# Two helices on an antitoxin: a residue-by-residue look at a minibinder

Target, an Actinomycetes addiction module antitoxin: MSSTYRTVFRPEAQAELRKAPRDMALRILVKLTERETDPLGYNTTALVSQPDRRRLRVGDYRVIYTIDEGELTVWVVRVGHRSTVYDT
Starting binder, a 63-residue minibinder: NLSPSERDDLRLRRALRAIVRAYRRYERGGRSPADARRLRRLVDRAFEIMREAGERLEREAAQ

This is the structural model for those sequences.
């Protein structure tokens, strides 16, 4: 049965989102809110090295998040340009 | 009663939902300047909520 997840940003992800261009930050926020009802949905992939982390693509930006099904929470852990988010 | 952390989460969730609704209206309404200004204000409010929540977490971690 589908459930509605809440979105929580870790402090590093908040700072990264604040640094993004405003129109990109808007697109990221819209796409993340869509994931609250479908956190495994289209345009997301599990990371190979850390399969409990997922990647959402938004233009040249990537959003890394985890899903806590027990707490119905999407934890946003990283936000960044595709060239920088994979260096960590 | 909600804890301060739970209030921050609810406030952010409400702000994100408002952004989605305003973005859909902006797109359907032809991207008017008035809708663009409203979107900018809603995004700014969400960033303020995130900043306040982050400051609270930092204060709590220092205790």
């Amino acid at each position: 049965m589908s459930s509605t997840y809440r979105t929580v940003f870790r402090p590093e992800a908040q700072a990264e989102l604040r640094k993004a261009p405003r129109d990109m930050a808007l697109r990221i926020l819209v796409k993340l809110t869509e994931r609250e009802t479908d956190p495994l949905g289209y345009n997301t992939t599990a990371l190979v090295s850390q399969p409990d982390r997922r990647r959402l693509r938004v233009g040249d930006y990537r959003v890394i998040y985890t899903i806590d099904e027990g707490e119905l929470t999407v934890w946003v852990v990283r936000v960044g340009h595709r060239s920088t988010v994979y260096d960590t | 009663n909600l804890s301060p952390s739970e209030r921050d989460d609810l406030r952010l969730r409400r702000a994100l939902r408002a952004i989605v609704r305003a973005y859909r209206r902006y797109e359907r309404g032809g991207r008017s300047p008035a809708d663009a200004r409203r979107l900018r204000r809603l995004v700014d409010r969400a960033f303020e909520i995130m900043r306040e929540a982050g400051e609270r977490l930092e204060r709590e971690a220092a205790q």

Antitoxins of this kind neutralize a partner toxin in bacteria. No binding was measured for anything described here: structures and outcomes alike are computed.

The binder lays two helices on the target. In the starting model, helix 1 places D9 against the target's R6, in both packing and a salt bridge. L12 meets F9, L16 meets L29, V20 meets T33, and Y23 sits on L26 and V30. From helix 2, L39 and V43 cover L26, D44 forms a salt bridge with R22, F47 lies over L17, R18 and R22, and M50 reaches F9, Q14 and L17. The site is thus a greasy surface with arginines around it.

Each design below carries its edits on the best design so far, and is compared with it.

## Helix 1 over L26, L29 and T33

Q: What do R17E + V20I do? R17 has no lasting contact with the target, while V20 packs against the target's T33.

A: Predicted binding is reduced, and the model no longer settles on a docked arrangement. V20I is a mild change and R17E reverses a charge, so the charge may matter more, but the pair cannot be separated.

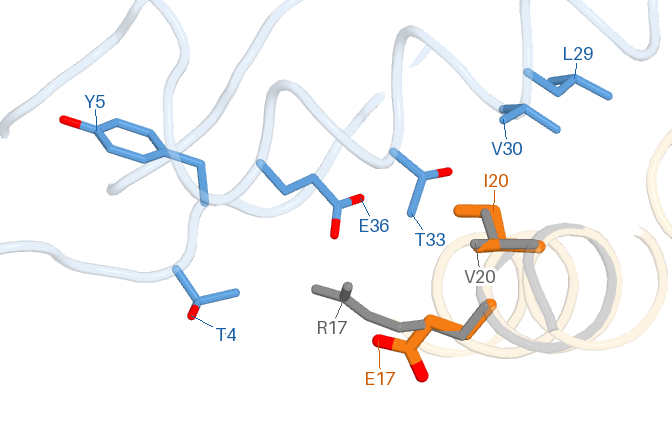
R17E and V20I laid onto the earlier design's pose, near T33 and E36; old side chains are gray, new ones orange and target residues blue. These views use one predicted model apiece and draw its polar contacts as dashes; the discussion ignores those that don't recur across predictions.

Q: And I19E + D44W? I19 lightly brushes the target's L26, L29 and V30; D44 holds the salt bridge with R22.

A: This design is predicted to bind worse, again without a dependable pose. One edit puts a charge beside greasy residues and the other removes a charge that faces an arginine. Either could plausibly hurt.

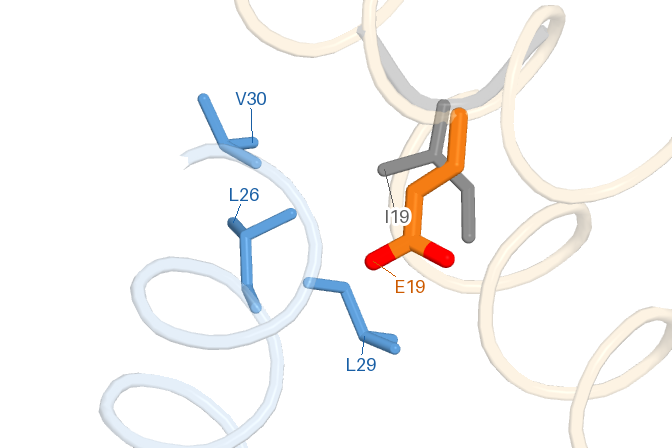
I19E laid onto the earlier design's pose, with target residues L26, L29 and V30.

Q: How does Y23W + V43I fare? Y23 packs on the target's L26 and V30, and V43 also packs on L26.

A: Computed binding goes down, and the docking becomes uncertain. Both new residues are still greasy but larger, so crowding around L26 is a possible cause.

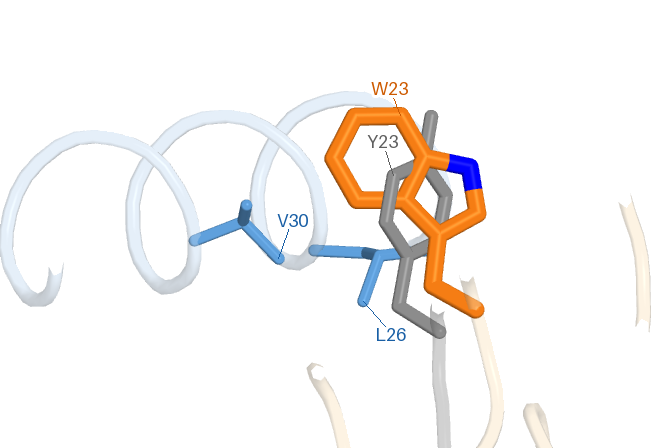
Y23W beside target residues L26 and V30.

Q: What about R13K + L16F? R13 makes marginal contact with the target's T4 and E36, while L16 packs on L29.

A: The pair is expected to reduce affinity, with no reliable pose to inspect. R13K keeps its positive charge, so the bulkier ring at 16 is the larger change, though its share is not isolated.

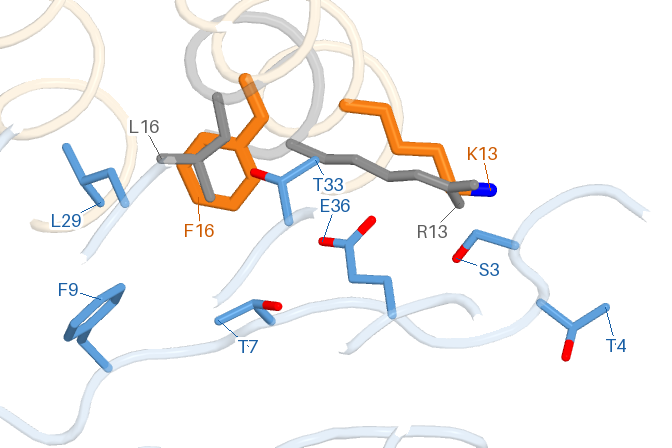
L16F and R13K, with target residues T4, L29, T33 and E36 among those drawn.

## F9 and the edges of the site

Q: What happens with L12F + R51F? L12 packs on the target's F9; R51 only grazes Q14 and R18.

A: Predicted binding is essentially unchanged, so the best design so far stays as it was. F12 still packs on F9, and F51 still grazes Q14 and R18. One greasy side chain replacing another at 12 appears tolerable here.

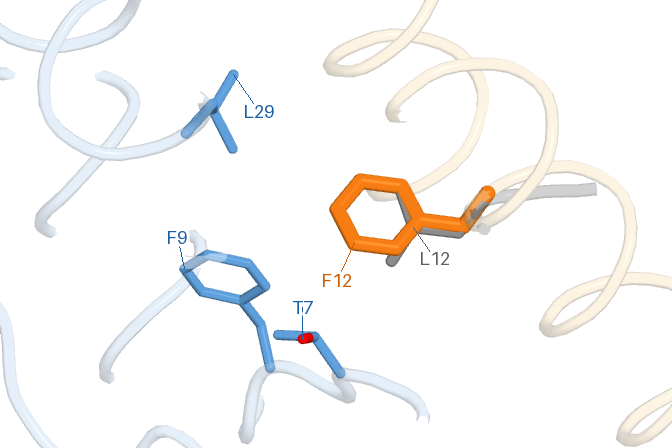
L12F near target residues T7, F9 and L29.

Q: Next, R13D + Y23L. R13 has its slight contact with the target's T4 and E36, and Y23 covers L26 and V30.

A: Predicted affinity is lower, and the pose is lost from view. R13D brings a negative charge toward E36, and Y23L gives up an aromatic ring; both are reasonable suspects.

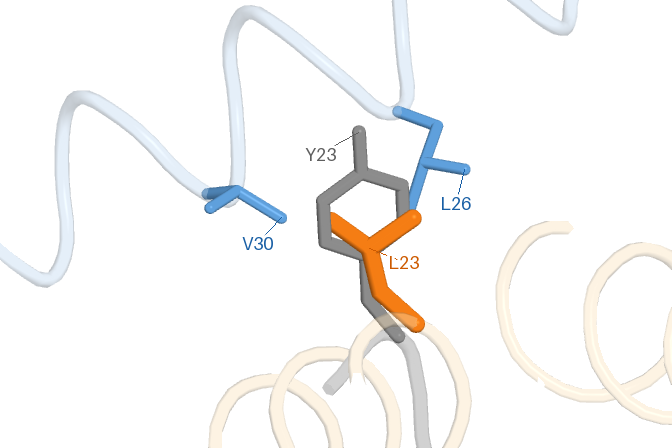
Y23L beside target residues L26 and V30.

Q: Does R17Y + V20A change anything? R17 still lacks a steady partner, and V20 packs on the target's T33.

A: Predicted affinity stays about the same, and the edits are not kept. A20 still packs on T33 and Y17 finds no steady contact, which suggests that position 20 can be small.

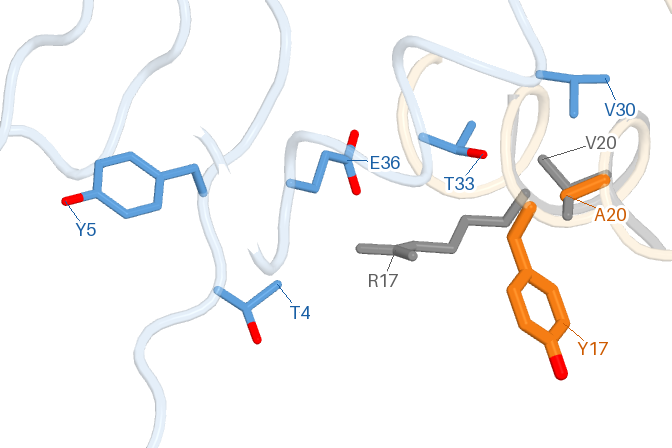
V20A and R17Y, with target residues T33 and E36 among those drawn.

## From R6 to F9 along helix 1

Q: What follows from D9F + R13S? D9 packs on the target's R6 and pairs with its charge; R13 lies loosely by T4 and E36.

A: The design is predicted to bind worse, with no trustworthy pose. Phenylalanine is much bulkier than aspartate, and S13 drops a positive charge, but nothing here tells the two effects apart.

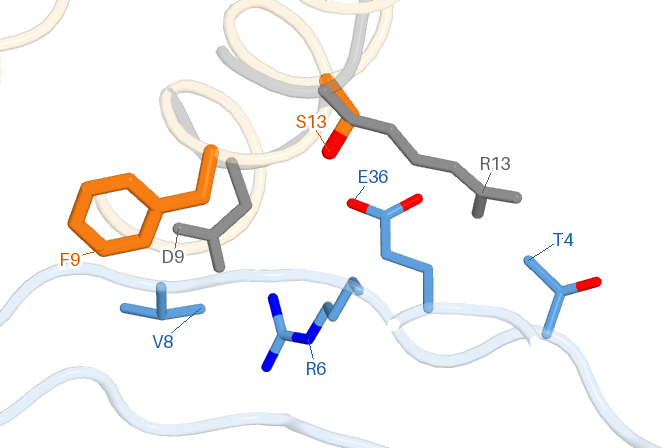
D9F and R13S laid onto the earlier design's pose, near target residues R6, V8 and E36.

Q: And L12K + V20P? L12 packs on the target's F9, and V20 on T33.

A: Computed binding falls, and no clear docking emerges. Proline tends to disrupt a helix, and lysine puts a charge where a greasy residue met F9, so both edits are likely liabilities.

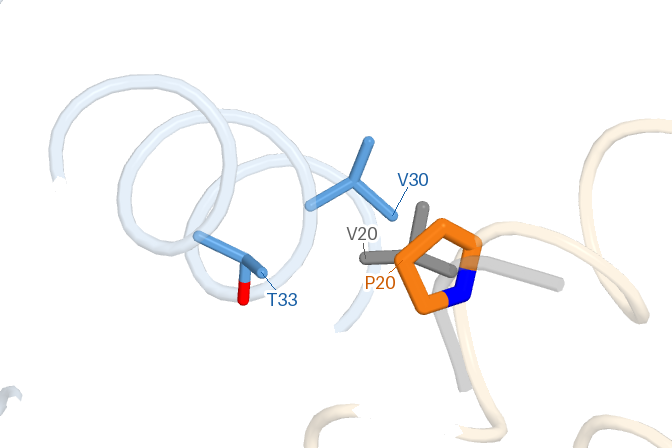
V20P laid onto the earlier design's pose, with target residues V30 and T33.

Q: How about Y23F + M50I? Y23 packs on the target's L26 and V30, and M50 on F9, Q14 and L17.

A: Predicted binding holds level, so neither edit is carried forward. F23 keeps both of its contacts, while I50 keeps F9 and Q14 but not L17. The tyrosine's hydroxyl seems dispensable, since the ring alone preserves the packing.

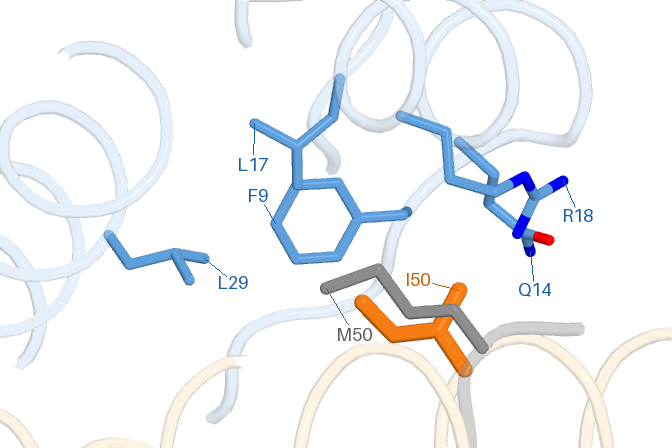
M50I among target residues F9, Q14 and L17.

Q: What do D9I + L57M do? D9 has its packing and salt bridge with the target's R6, and L57 just brushes P11.

A: Predicted binding is greatly improved, and both edits are carried forward. I9 packs on R6 and V8, while M57 has no steady contact. Elsewhere, the binder's E6 forms a salt bridge with R6, and L16 adds packing on T33. A greasy side chain suits V8, and E6 can answer the arginine's charge, which may explain the gain; L57M was not tested apart.

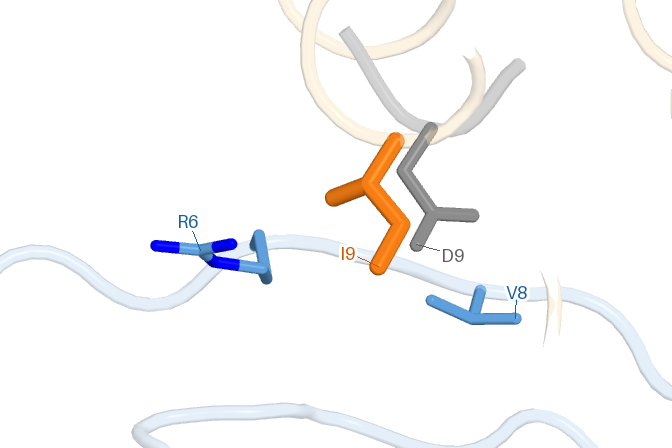
D9I beside target residues R6 and V8.

Q: On this new best design, what of L12I + Y23W? L12 packs on the target's F9, and Y23 on L26 and V30.

A: Predicted affinity is far lower, and the pose is no longer dependable. Tryptophan's extra bulk at 23 is a candidate, as it was beside V43I, but L12I may contribute.

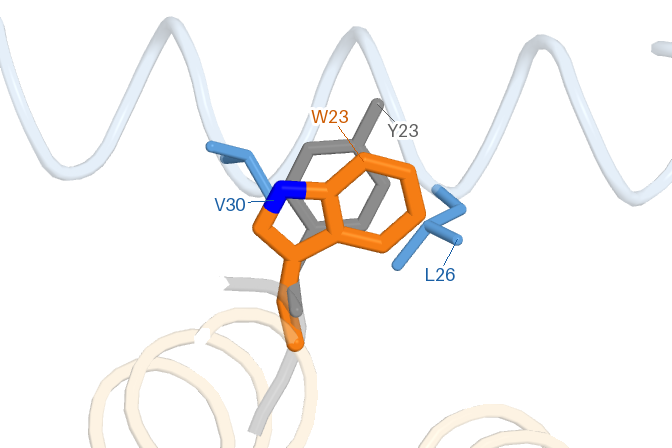
Y23W beside target residues L26 and V30.

## Helix 2 against L17, R18 and F9

Q: What if F47Q + M50S go in? F47 now packs on the target's L17 and R18, and M50 on F9 and Q14.

A: Computed binding drops sharply, and no pose can be relied on. Both edits swap a greasy side chain for a polar one, a poor match for L17 and F9.

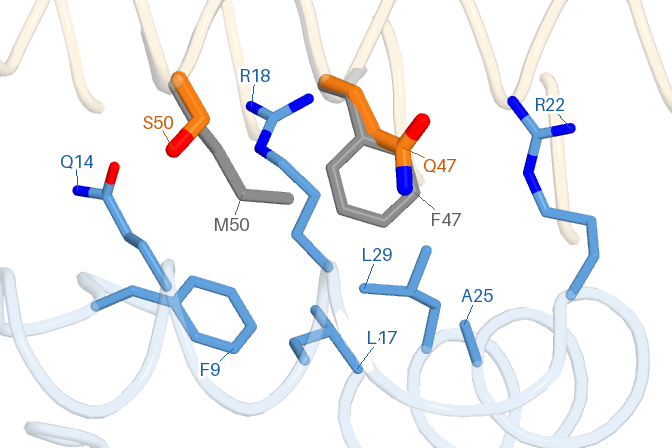
M50S and F47Q laid onto the earlier design's pose, near target residues F9, Q14, L17 and R18.

Q: And R17V + F47I? R17 now forms a salt bridge with the target's E36, while F47 packs on L17 and R18.

A: The pair is expected to reduce affinity strongly, and the docking is left unresolved. R17V removes the charge that faced E36, a likely cost, while the part played by F47I is unknown.

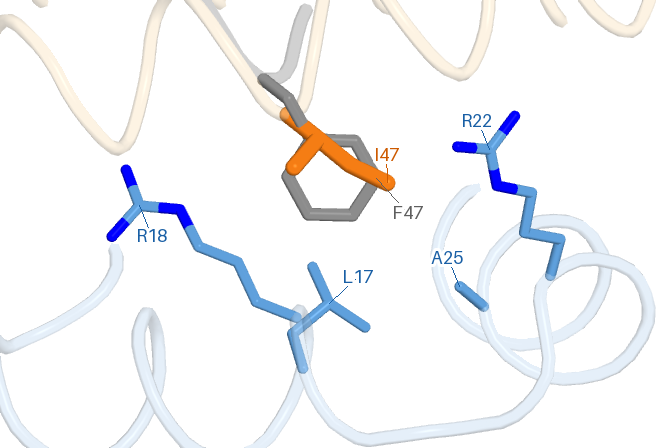
F47I among target residues L17, R18, R22 and A25.

Q: How does L16Q + R17K behave? L16 packs on the target's T7, L29 and T33, and R17 pairs with E36.

A: The design is predicted to bind much worse. This time there is a pose to read, and it has shifted. Q16 packs on L29 and hydrogen-bonds to T33, but K17 has no steady contact. L12 gains Q14, R13 gains R6 and F47 gains A25, while E6 and I9 lose R6 and M50 loses F9. A polar residue at 16 probably fits this greasy patch poorly.

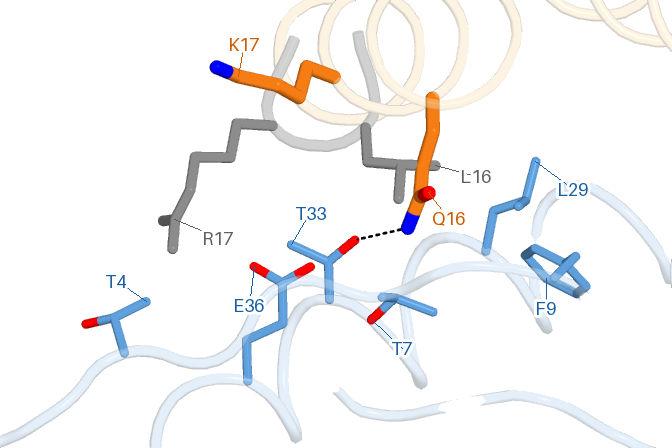
L16Q and R17K, with target residues L29, T33 and E36 among those drawn.

Q: What about F47L + M50I? F47 packs on the target's L17 and R18, and M50 on F9 and Q14.

A: Predicted binding is improved, and both edits are carried forward. L47 packs on L17 and R22, and I50 keeps F9 and Q14. Farther away, L2 gains P11 and M57 gains V8 and W75, while V20 loses V30. Both positions stay greasy, and the added contacts at the far end may help, but the credit cannot be divided.

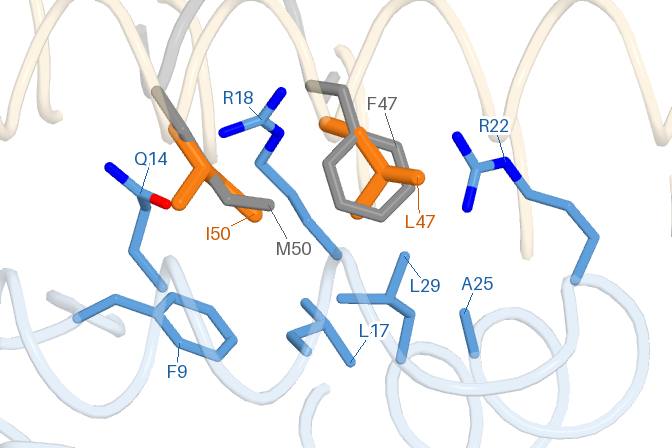
M50I and F47L among target residues F9, Q14, L17 and R22.

Q: Finally, I19K + G54S? I19 skims the target's L26, L29 and V30, and G54 skims P11.

A: Predicted affinity falls steeply, and the pose is lost. A charge at 19 is a poor match for those greasy neighbors, as I19E also hinted, though G54S could share the blame.

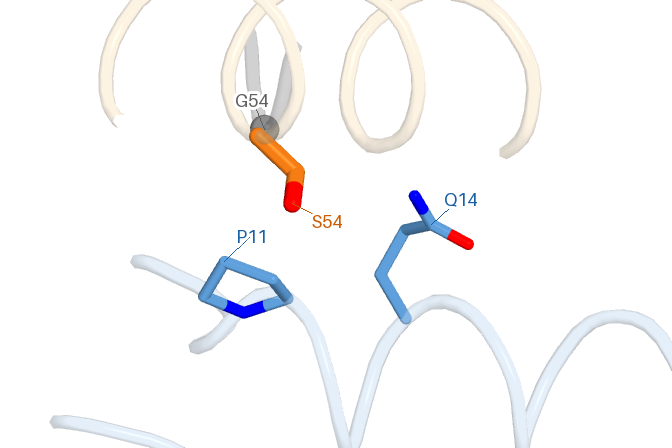
G54S laid onto the earlier design's pose, with target residues P11 and Q14.

## What this target wants

The best design overall carries D9I, L57M, F47L and M50I, and is predicted to bind far better than the start: NLSPSERDILRLRRALRAIVRAYRRYERGGRSPADARRLRRLVDRALEIIREAGERMEREAAQ

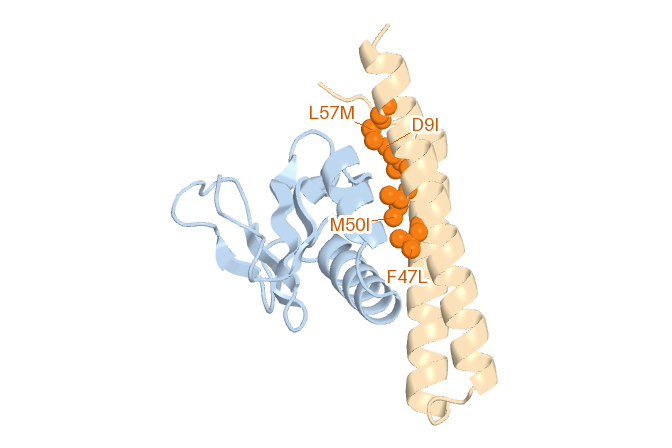
The whole final complex, with the target pale blue, the binder pale orange and the side chains that differ from the start as orange spheres.

The predictions favor a greasy core with charges at its edge. In helix 1, position 12 faces F9 and position 16 faces L29 and T33. Leucine serves at both, and phenylalanine looks tolerable at 12. Position 20 accepts valine or alanine against T33. Position 23 favors tyrosine or phenylalanine on L26 and V30; leucine and tryptophan appear only in weaker designs, always with a second edit.

In helix 2, L39 and V43 cover L26, L47 meets L17 and R22, and I50 meets F9 and Q14. At the far end, L2, P4 and M57 gather around W75, with V8 or P11 close by.

For charge, the models favor an acid at 6 for R6 and at 44 for R22, with isoleucine at 9 on R6 and V8. R40 lies close to R22 with the same charge, a possible weak spot that was never tested.

The predictions advise against polar residues at 16, 47 and 50, charges at 19, and proline within helix 1. Most of these edits came in pairs, so each warning is a strong suspicion, not a settled rule.